# Redesigning a minibinder against [formate-C-acetyltransferase]-activating enzyme

The target was [formate-C-acetyltransferase]-activating enzyme from Eubacteriales Family XII. Incertae Sedis.

Target sequence: MAIRYKSIENERMEDAPFVGALICAHSCAIGCKGCFNQDLKKMPSEVNTASKIVELVLEDPFNKGLILGGLEWSEQPEELIELVQAATQKNLPVIIFTGHTLEAFYEKVPRIKKIEGEIYIKYGGYNEALLEPSKVVYGVKLATSNQGIVLLKATG

Starting binder sequence: NARERRRRRLLARLLSIRERFLARFGRPSSLVEEMLERVENGDYLVDRLIDIGEYALDEYLARREAAQ

Modelled complex:
Amino acid sequence: MAIRYKSIENERMEDAPFVGALICAHSCAIGCKGCFNQDLKKMPSEVNTASKIVELVLEDPFNKGLILGGLEWSEQPEELIELVQAATQKNLPVIIFTGHTLEAFYEKVPRIKKIEGEIYIKYGGYNEALLEPSKVVYGVKLATSNQGIVLLKATG
Amino acid sequence: NARERRRRRLLARLLSIRERFLARFGRPSSLVEEMLERVENGDYLVDRLIDIGEYALDEYLARREAAQ
Repeated sequence: MAIRYKSIENERMEDAPFVGALICAHSCAIGCKGCFNQDLKKMPSEVNTASKIVELVLEDPFNKGLILGGLEWSEQPEELIELVQAATQKNLPVIIFTGHTLEAFYEKVPRIKKIEGEIYIKYGGYNEALLEPSKVVYGVKLATSNQGIVLLKATG
Repeated sequence: NARERRRRRLLARLLSIRERFLARFGRPSSLVEEMLERVENGDYLVDRLIDIGEYALDEYLARREAAQ
């Protein structure tokens, strides 16, 4: 399957409970006020297979996992699932960013609960009115009080 | 003194990793640059990250040699 993404940024230290490569999604329809990723929406996208993307991540020895963020991966649910599967098959942890609530994310990407591996979901959209600068979960600083991180448990 | 010897050891290790990374990949490692800054500012809680980085770099280079 061809996976659309904006960019890969290696060796991100503060976005996950691990050092990882940030892979930015293709698009986002969420109109969050104060969103940091507005410039990404204008960039042309790249296309690769899941295995090629994982290979690119592993070409940097300091990347220890995948950070699936930037824009909104739940708008590409089949591509997201294939990328997460490729990563977990290589024993790489994954964190997925979403601007949706956790429940809305699960509705958009129901197959995510069936993947075995170390998978985190950082949920909740940035909301400038809810700034909470001291919030930290799994060693990751969260910006607003409506955000959280869960470690997904495989159910079988 | 023990604190200054530790600082010098951490810097020497990071500079070695930095040089090896630059030679192999043609670009700086943002991880290594951040760690250098932390050590220079007196944050020495980076020992484990340095150990992991050295091991990861050594393993990567060994794997590529074996594949030739």

None of these binders was made or assayed, so every structure and every effect on binding is a prediction.

1. Ser30Pro and Tyr60Phe, made together in the starting binder, were predicted to stabilize the complex. In binder helix 2, Pro30 rested against target Glu11, replacing a backbone hydrogen bond. In helix 3, Phe60 gave up tyrosine's hydrogen bond to the target Glu59 backbone but lay against Glu59 and Pro61. Binder Arg27 lost its salt bridge to Glu11. Proline may have steadied the start of its helix, though neither replacement was tried alone. This variant became the reference.

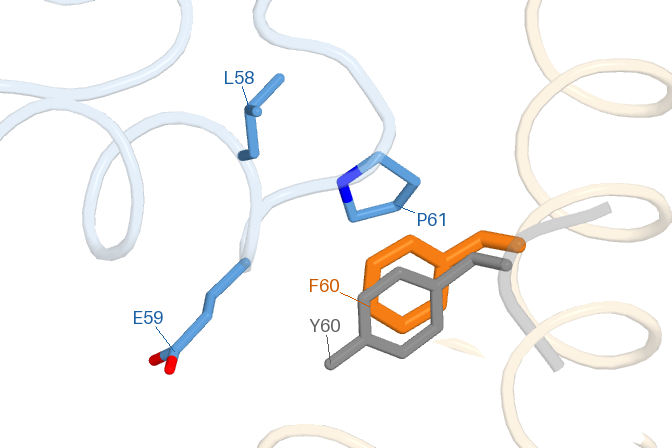
Tyr60Phe beside target Leu58, Glu59 and Pro61, with the old side chain gray, the new one orange and target residues blue. Dashes in these pictures mark polar contacts in a single prediction; the text counts only contacts that most of the models share.

2. Phe25Asn with Ser29His was predicted to destabilize the complex severely, and no reliable binding arrangement emerged. In the reference, Phe25 of helix 1 covered target Pro61, while Ser29, in the following loop, hydrogen-bonded to target Glu11 and touched Phe62. Losing the aromatic cover or crowding the serine's site could each have been responsible.

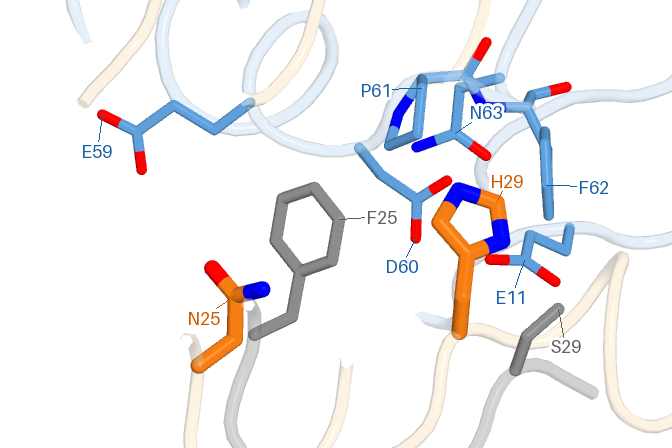
Ser29His and Phe25Asn laid onto the earlier design's pose, with target Glu11 and Glu59 through Asn63.

3. The single replacement Gly53Ile was predicted to stabilize the complex. Glycine in helix 3 had hardly reached target Phe62, whereas isoleucine sat against the ring. Binder Ala56 lost its contact with Phe62, and binder Arg38 gained one with target Met13. The larger nonpolar side chain probably filled space beside the ring, and removing a glycine may also have firmed the helix. Ile53 joined the reference.

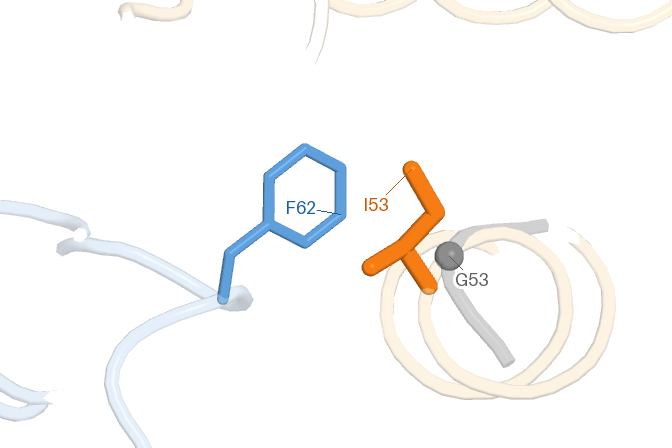
Gly53Ile beside target Phe62.

4. At the same position, Ile53Arg was predicted to destabilize the complex. Arginine still reached target Phe62, but the Ala56 contact returned and the one between binder Arg38 and target Met13 disappeared. Merely touching the ring was apparently not enough, and a compact hydrocarbon seemed to suit this spot better than a flexible, charged chain. Ile53 stayed.

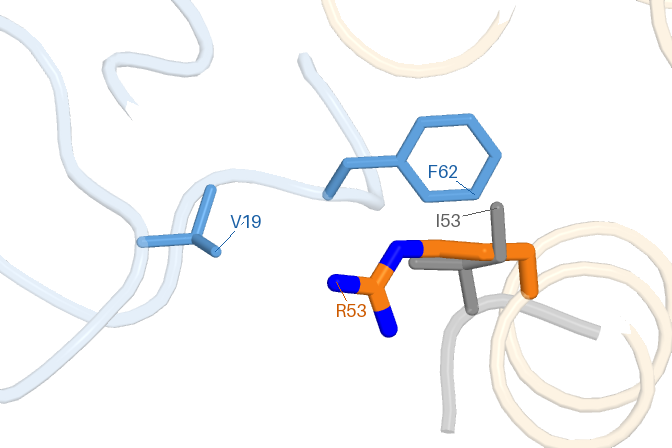
Ile53Arg with target Val19 and Phe62.

5. Combining Ser29Tyr and Ile52Arg was predicted to destabilize the complex greatly, leaving its geometry uncertain. Tyrosine may have been too bulky for the serine's place between target Glu11 and Phe62. Ile52 in helix 3 had only grazed target Lys64, but an arginine there could have brought like charges together. Neither replacement was kept.

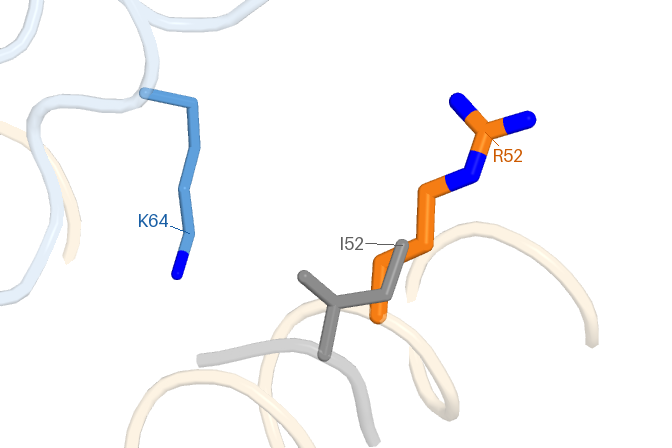
Ile52Arg laid onto the earlier design's pose, near target Lys64.

6. Phe25Tyr plus Ser29Leu was also predicted to destabilize the complex severely, with no dependable placement of the binder. Tyrosine preserved the ring that had covered target Pro61, whereas leucine added bulk and removed the hydroxyl that had bonded to target Glu11. Suspicion therefore fell on position 29, although Tyr25 could not be cleared.

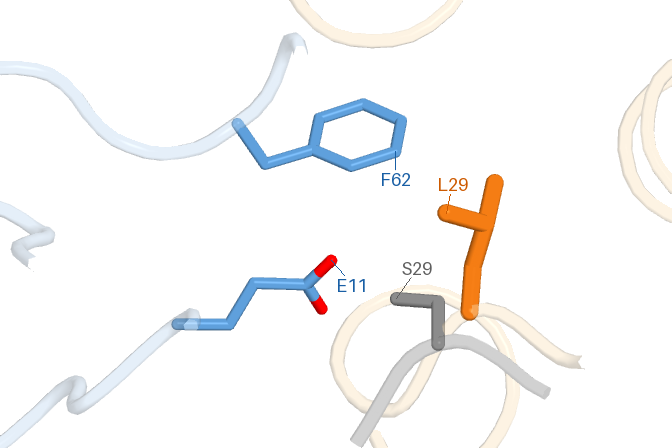
Ser29Leu with target Glu11 and Phe62.

7. Asp58Ser was predicted to leave the stability of the complex essentially unchanged. Neither side chain at this helix 3 position made a lasting contact with the target, which probably explained why removing the charge mattered so little. The reference kept Asp58.

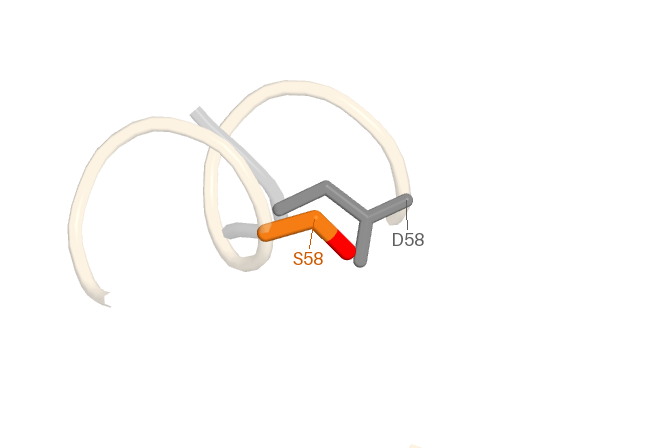
Asp58Ser, with no target residue close enough to be drawn.

8. A variant carrying Arg27His and Pro30Arg was predicted to destabilize the complex. In the binder loop, histidine lost arginine's salt bridge to target Asp60 and found no steady partner. Arg30 restored a backbone hydrogen bond to target Glu11 but put a positive charge near target Arg12. The lost attraction and the added repulsion were both plausible costs, and the variant was dropped.

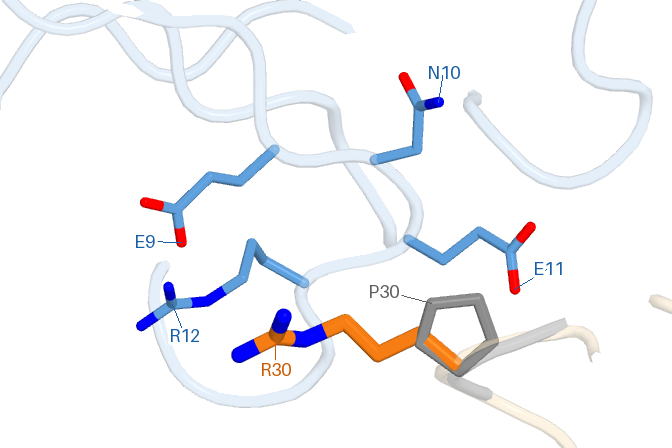
Pro30Arg with target Glu9, Asn10, Glu11 and Arg12.

9. Leu31Arg and Arg38Met, both in helix 2, were together predicted to destabilize the complex. Leu31 had nestled among target Glu11, Met13, Val19 and Phe62. Arginine kept only the backbone hydrogen bond to Glu11 and the contact with Met13, suggesting that this largely nonpolar site suited leucine better. Met38 lost arginine's contact with Met13 and its salt bridge to target Glu14, while binder Ala56 regained Phe62. The reference was unchanged.

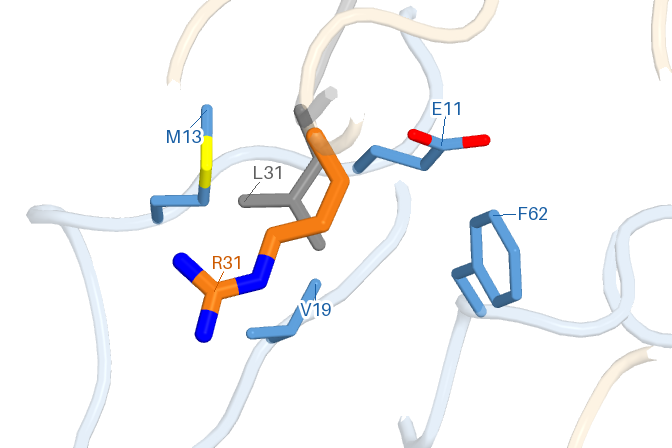
Leu31Arg with target Glu11, Met13, Val19 and Phe62.

10. The combination of Phe21Leu, Ser29Tyr and Glu34Met was predicted to destabilize the complex greatly, and the binder had no trustworthy position. Phe21 in helix 1 had lain across target Pro61 and Phe62, while Glu34 in helix 2 had only brushed target Met13. The smaller Leu21 may have left a gap, but the loss of Ser29 and its hydrogen bond to target Glu11 was again a likely contributor.

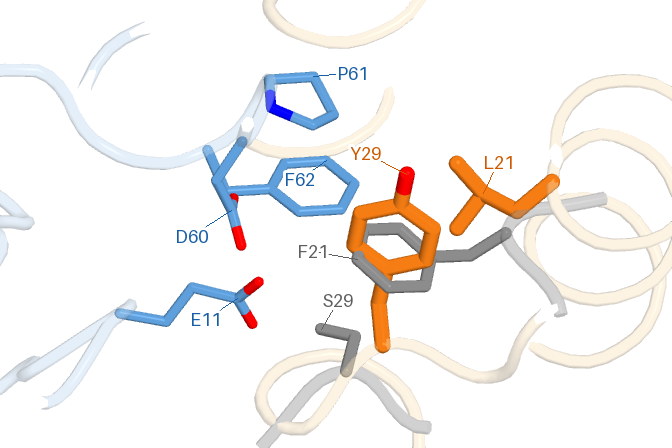
Ser29Tyr and Phe21Leu with target Glu11, Asp60, Pro61 and Phe62.

11. Together, Leu22Arg, Arg38Met and Ala56Ser were predicted to stabilize the complex. Ala56 in helix 3 had sat at the fringe of target Pro61, Phe62 and Lys64, and serine now hydrogen-bonded to Lys64. Met38 gave up the salt bridge to target Glu14 but, unlike in variant 9, stayed against Met13. Position 22 in helix 1 made no lasting target contact before or after. The new hydrogen bond offered a plausible explanation, though its effect was not isolated. All three replacements entered the reference.

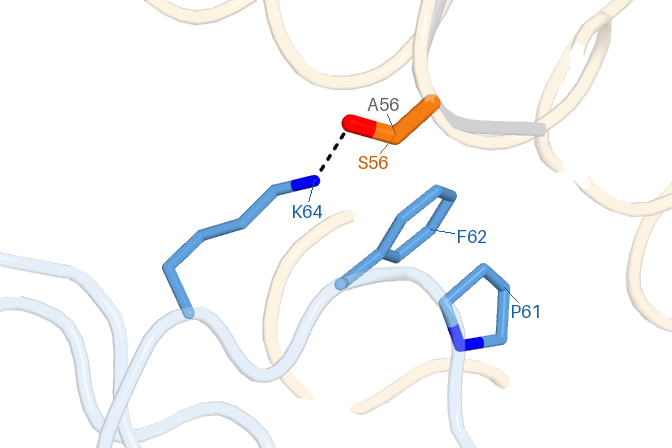
Ala56Ser with target Pro61, Phe62 and Lys64.

12. Introducing Ile17Phe, Met35Ile and Leu49Phe was predicted to destabilize the complex substantially. In helix 1, Phe17 touched target Phe62 as isoleucine had, but in helix 3, Phe49 lost leucine's contact with target Met13. Position 35 in helix 2 still had no steady target partner. Binder Met38 also left Met13, and Ser56 lost its bond to target Lys64. The larger rings may have disturbed the fit between the binder's helices, and the variant was discarded.

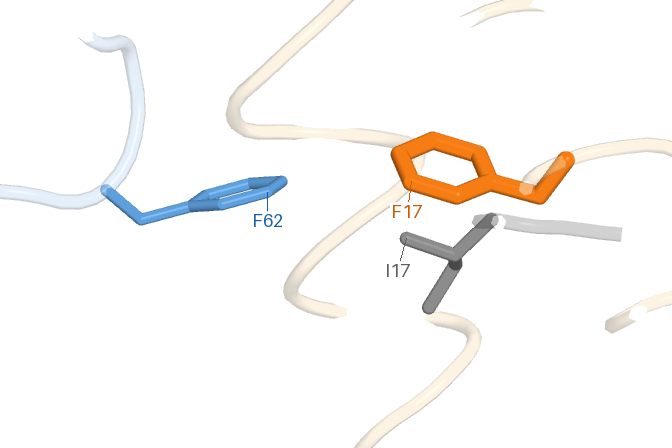
Ile17Phe beside target Phe62.

13. Ser29Met, Val32Ile and Phe60Lys were jointly predicted to destabilize the complex severely, and no credible bound structure was obtained. Lysine removed the ring that had rested on target Glu59 and Pro61, while Val32 in helix 2 had only skimmed target Glu11 and Phe62. Methionine, like the other larger residues tried at position 29, may have been unable to take the serine's place between those same two residues.

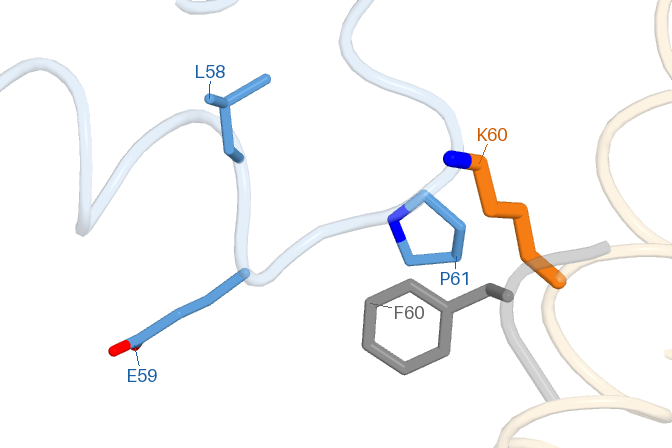
Phe60Lys laid onto the earlier design's pose, with target Leu58, Glu59 and Pro61.

14. On its own, Leu57Gln was predicted to destabilize the complex greatly, leaving the binding mode unresolved. Leu57 in helix 3 had pressed against target Phe62. Glutamine is similar in size but polar, so the result suggested that this part of the ring needed a nonpolar neighbor. Leu57 was retained.

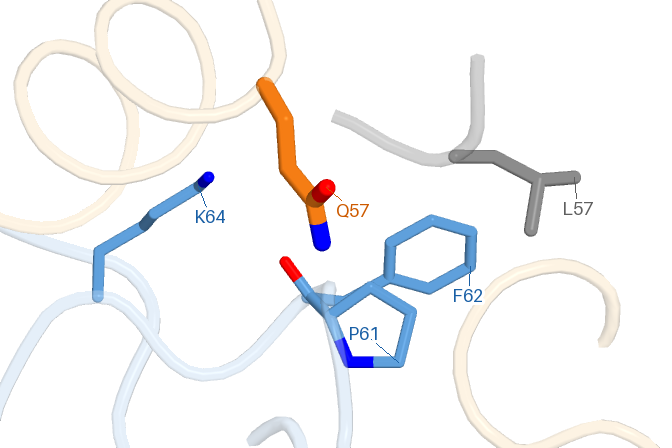
Leu57Gln laid onto the earlier design's pose, with target Pro61, Phe62 and Lys64.

15. The adjacent replacements Ser56Val and Leu57Val were predicted to destabilize the complex substantially. Val56 traded the hydrogen bond to target Lys64 for contact with Pro61 and Phe62, and Val57 still reached Phe62. Elsewhere, binder Ile17 left Phe62, Met38 left target Met13, and Arg27 lost the salt bridge to target Glu11 that it had regained in the reference. Valine is shorter than leucine and less suited to helices, so the pair may have shifted helix 3. Neither was adopted.

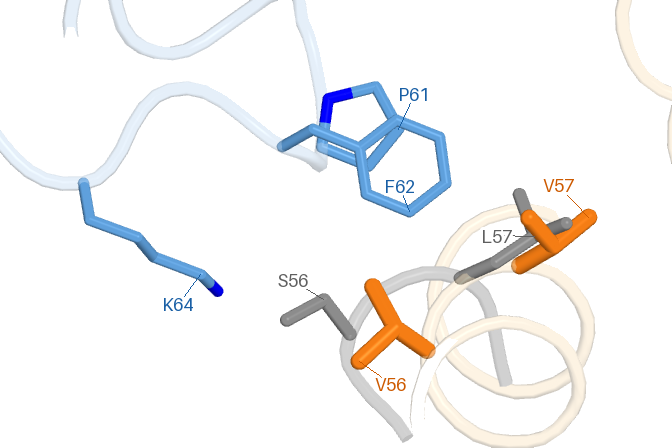
Ser56Val and Leu57Val with target Pro61, Phe62 and Lys64.

16. Pairing Phe21Leu with Glu34Arg was predicted to destabilize the complex strongly. Leu21 kept contact with target Phe62 but lost Asp60 and Pro61. Arg34 left target Met13 and turned a like-charge encounter with target Glu14 into a salt bridge. Binder Ile17 and Ser29 slipped off Phe62, while Leu57 reached Pro61 and Phe60 reached Asp60. The better charge pairing apparently could not offset the rearranged packing, so the reference stood.

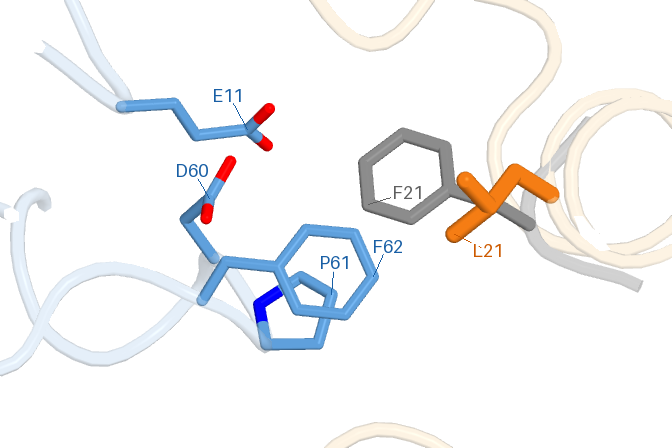
Phe21Leu with target Glu11, Asp60, Pro61 and Phe62.

17. A variant with Phe21Tyr, Glu34Met and Leu49Ile was predicted to destabilize the complex. Tyr21 stayed against target Pro61 and Phe62 and hydrogen-bonded to Glu11 and Asp60, but binder Arg27 lost its salt bridge to Glu11. Met34 and Ile49 both kept contact with target Met13, and the like-charge encounter with Glu14 vanished. These contacts did not clearly explain the result, although the tyrosine hydroxyl may have competed with Arg27. The variant was not kept.

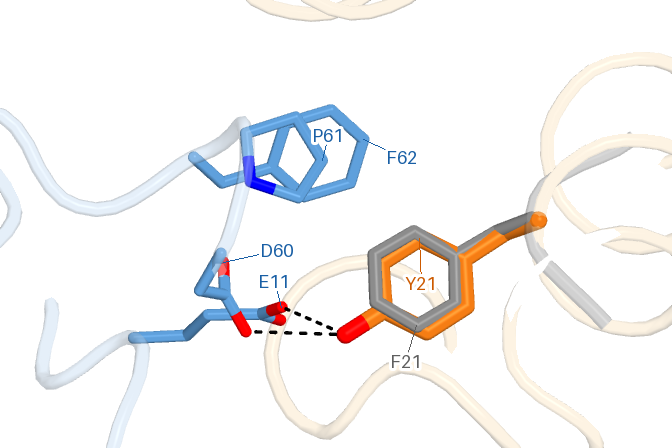
Phe21Tyr with target Glu11, Asp60, Pro61 and Phe62.

The best design overall was variant 11, which carried Leu22Arg, Ser30Pro, Arg38Met, Gly53Ile, Ala56Ser and Tyr60Phe. Its interface was modelled with confidence, and its complex was predicted to be far more stable than the starting one.

Final binder sequence: NARERRRRRLLARLLSIRERFRARFGRPSPLVEEMLEMVENGDYLVDRLIDIIEYSLDEFLARREAAQ

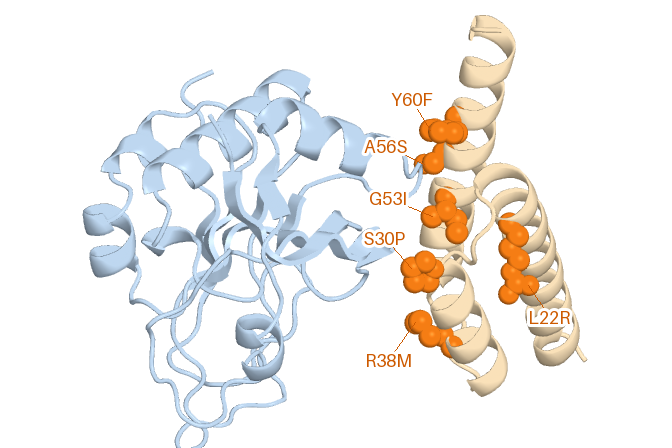
The whole final complex, with the target pale blue, the binder pale orange and side chains that differ from the start as orange spheres.

The predictions favored a close nonpolar enclosure for target Pro61 and Phe62. Binder Phe21, Phe25 and Phe60 supplied rings around Pro61, while Ile17, Phe21, Leu31, Ile53 and Leu57 surrounded Phe62. Single replacements gave the clearest evidence, supporting isoleucine over glycine or arginine at position 53 and leucine over glutamine at 57. Target Met13 was covered by binder Leu31, Glu34, Met38 and Leu49.

Around these patches, the predictions favored a few well-placed polar groups: binder Arg27 pairing with target Glu11 and Asp60, Ser29 and the Leu31 backbone bonding to Glu11, and Ser56 bonding to Lys64. Pro30 fitted against Glu11. Every variant that enlarged Ser29 lost a reliable binding arrangement, although each also carried other replacements.

The predictions argued against charged or polar replacements at positions 53 and 57. With less certainty, because the changes came in groups, they also disfavored arginine at 31, positive charge near target Arg12, leucine at 21, paired valines at 56 and 57, and added rings at 17 and 49. A new hydrogen bond or salt bridge did not by itself ensure better predicted binding when existing contacts were lost alongside it.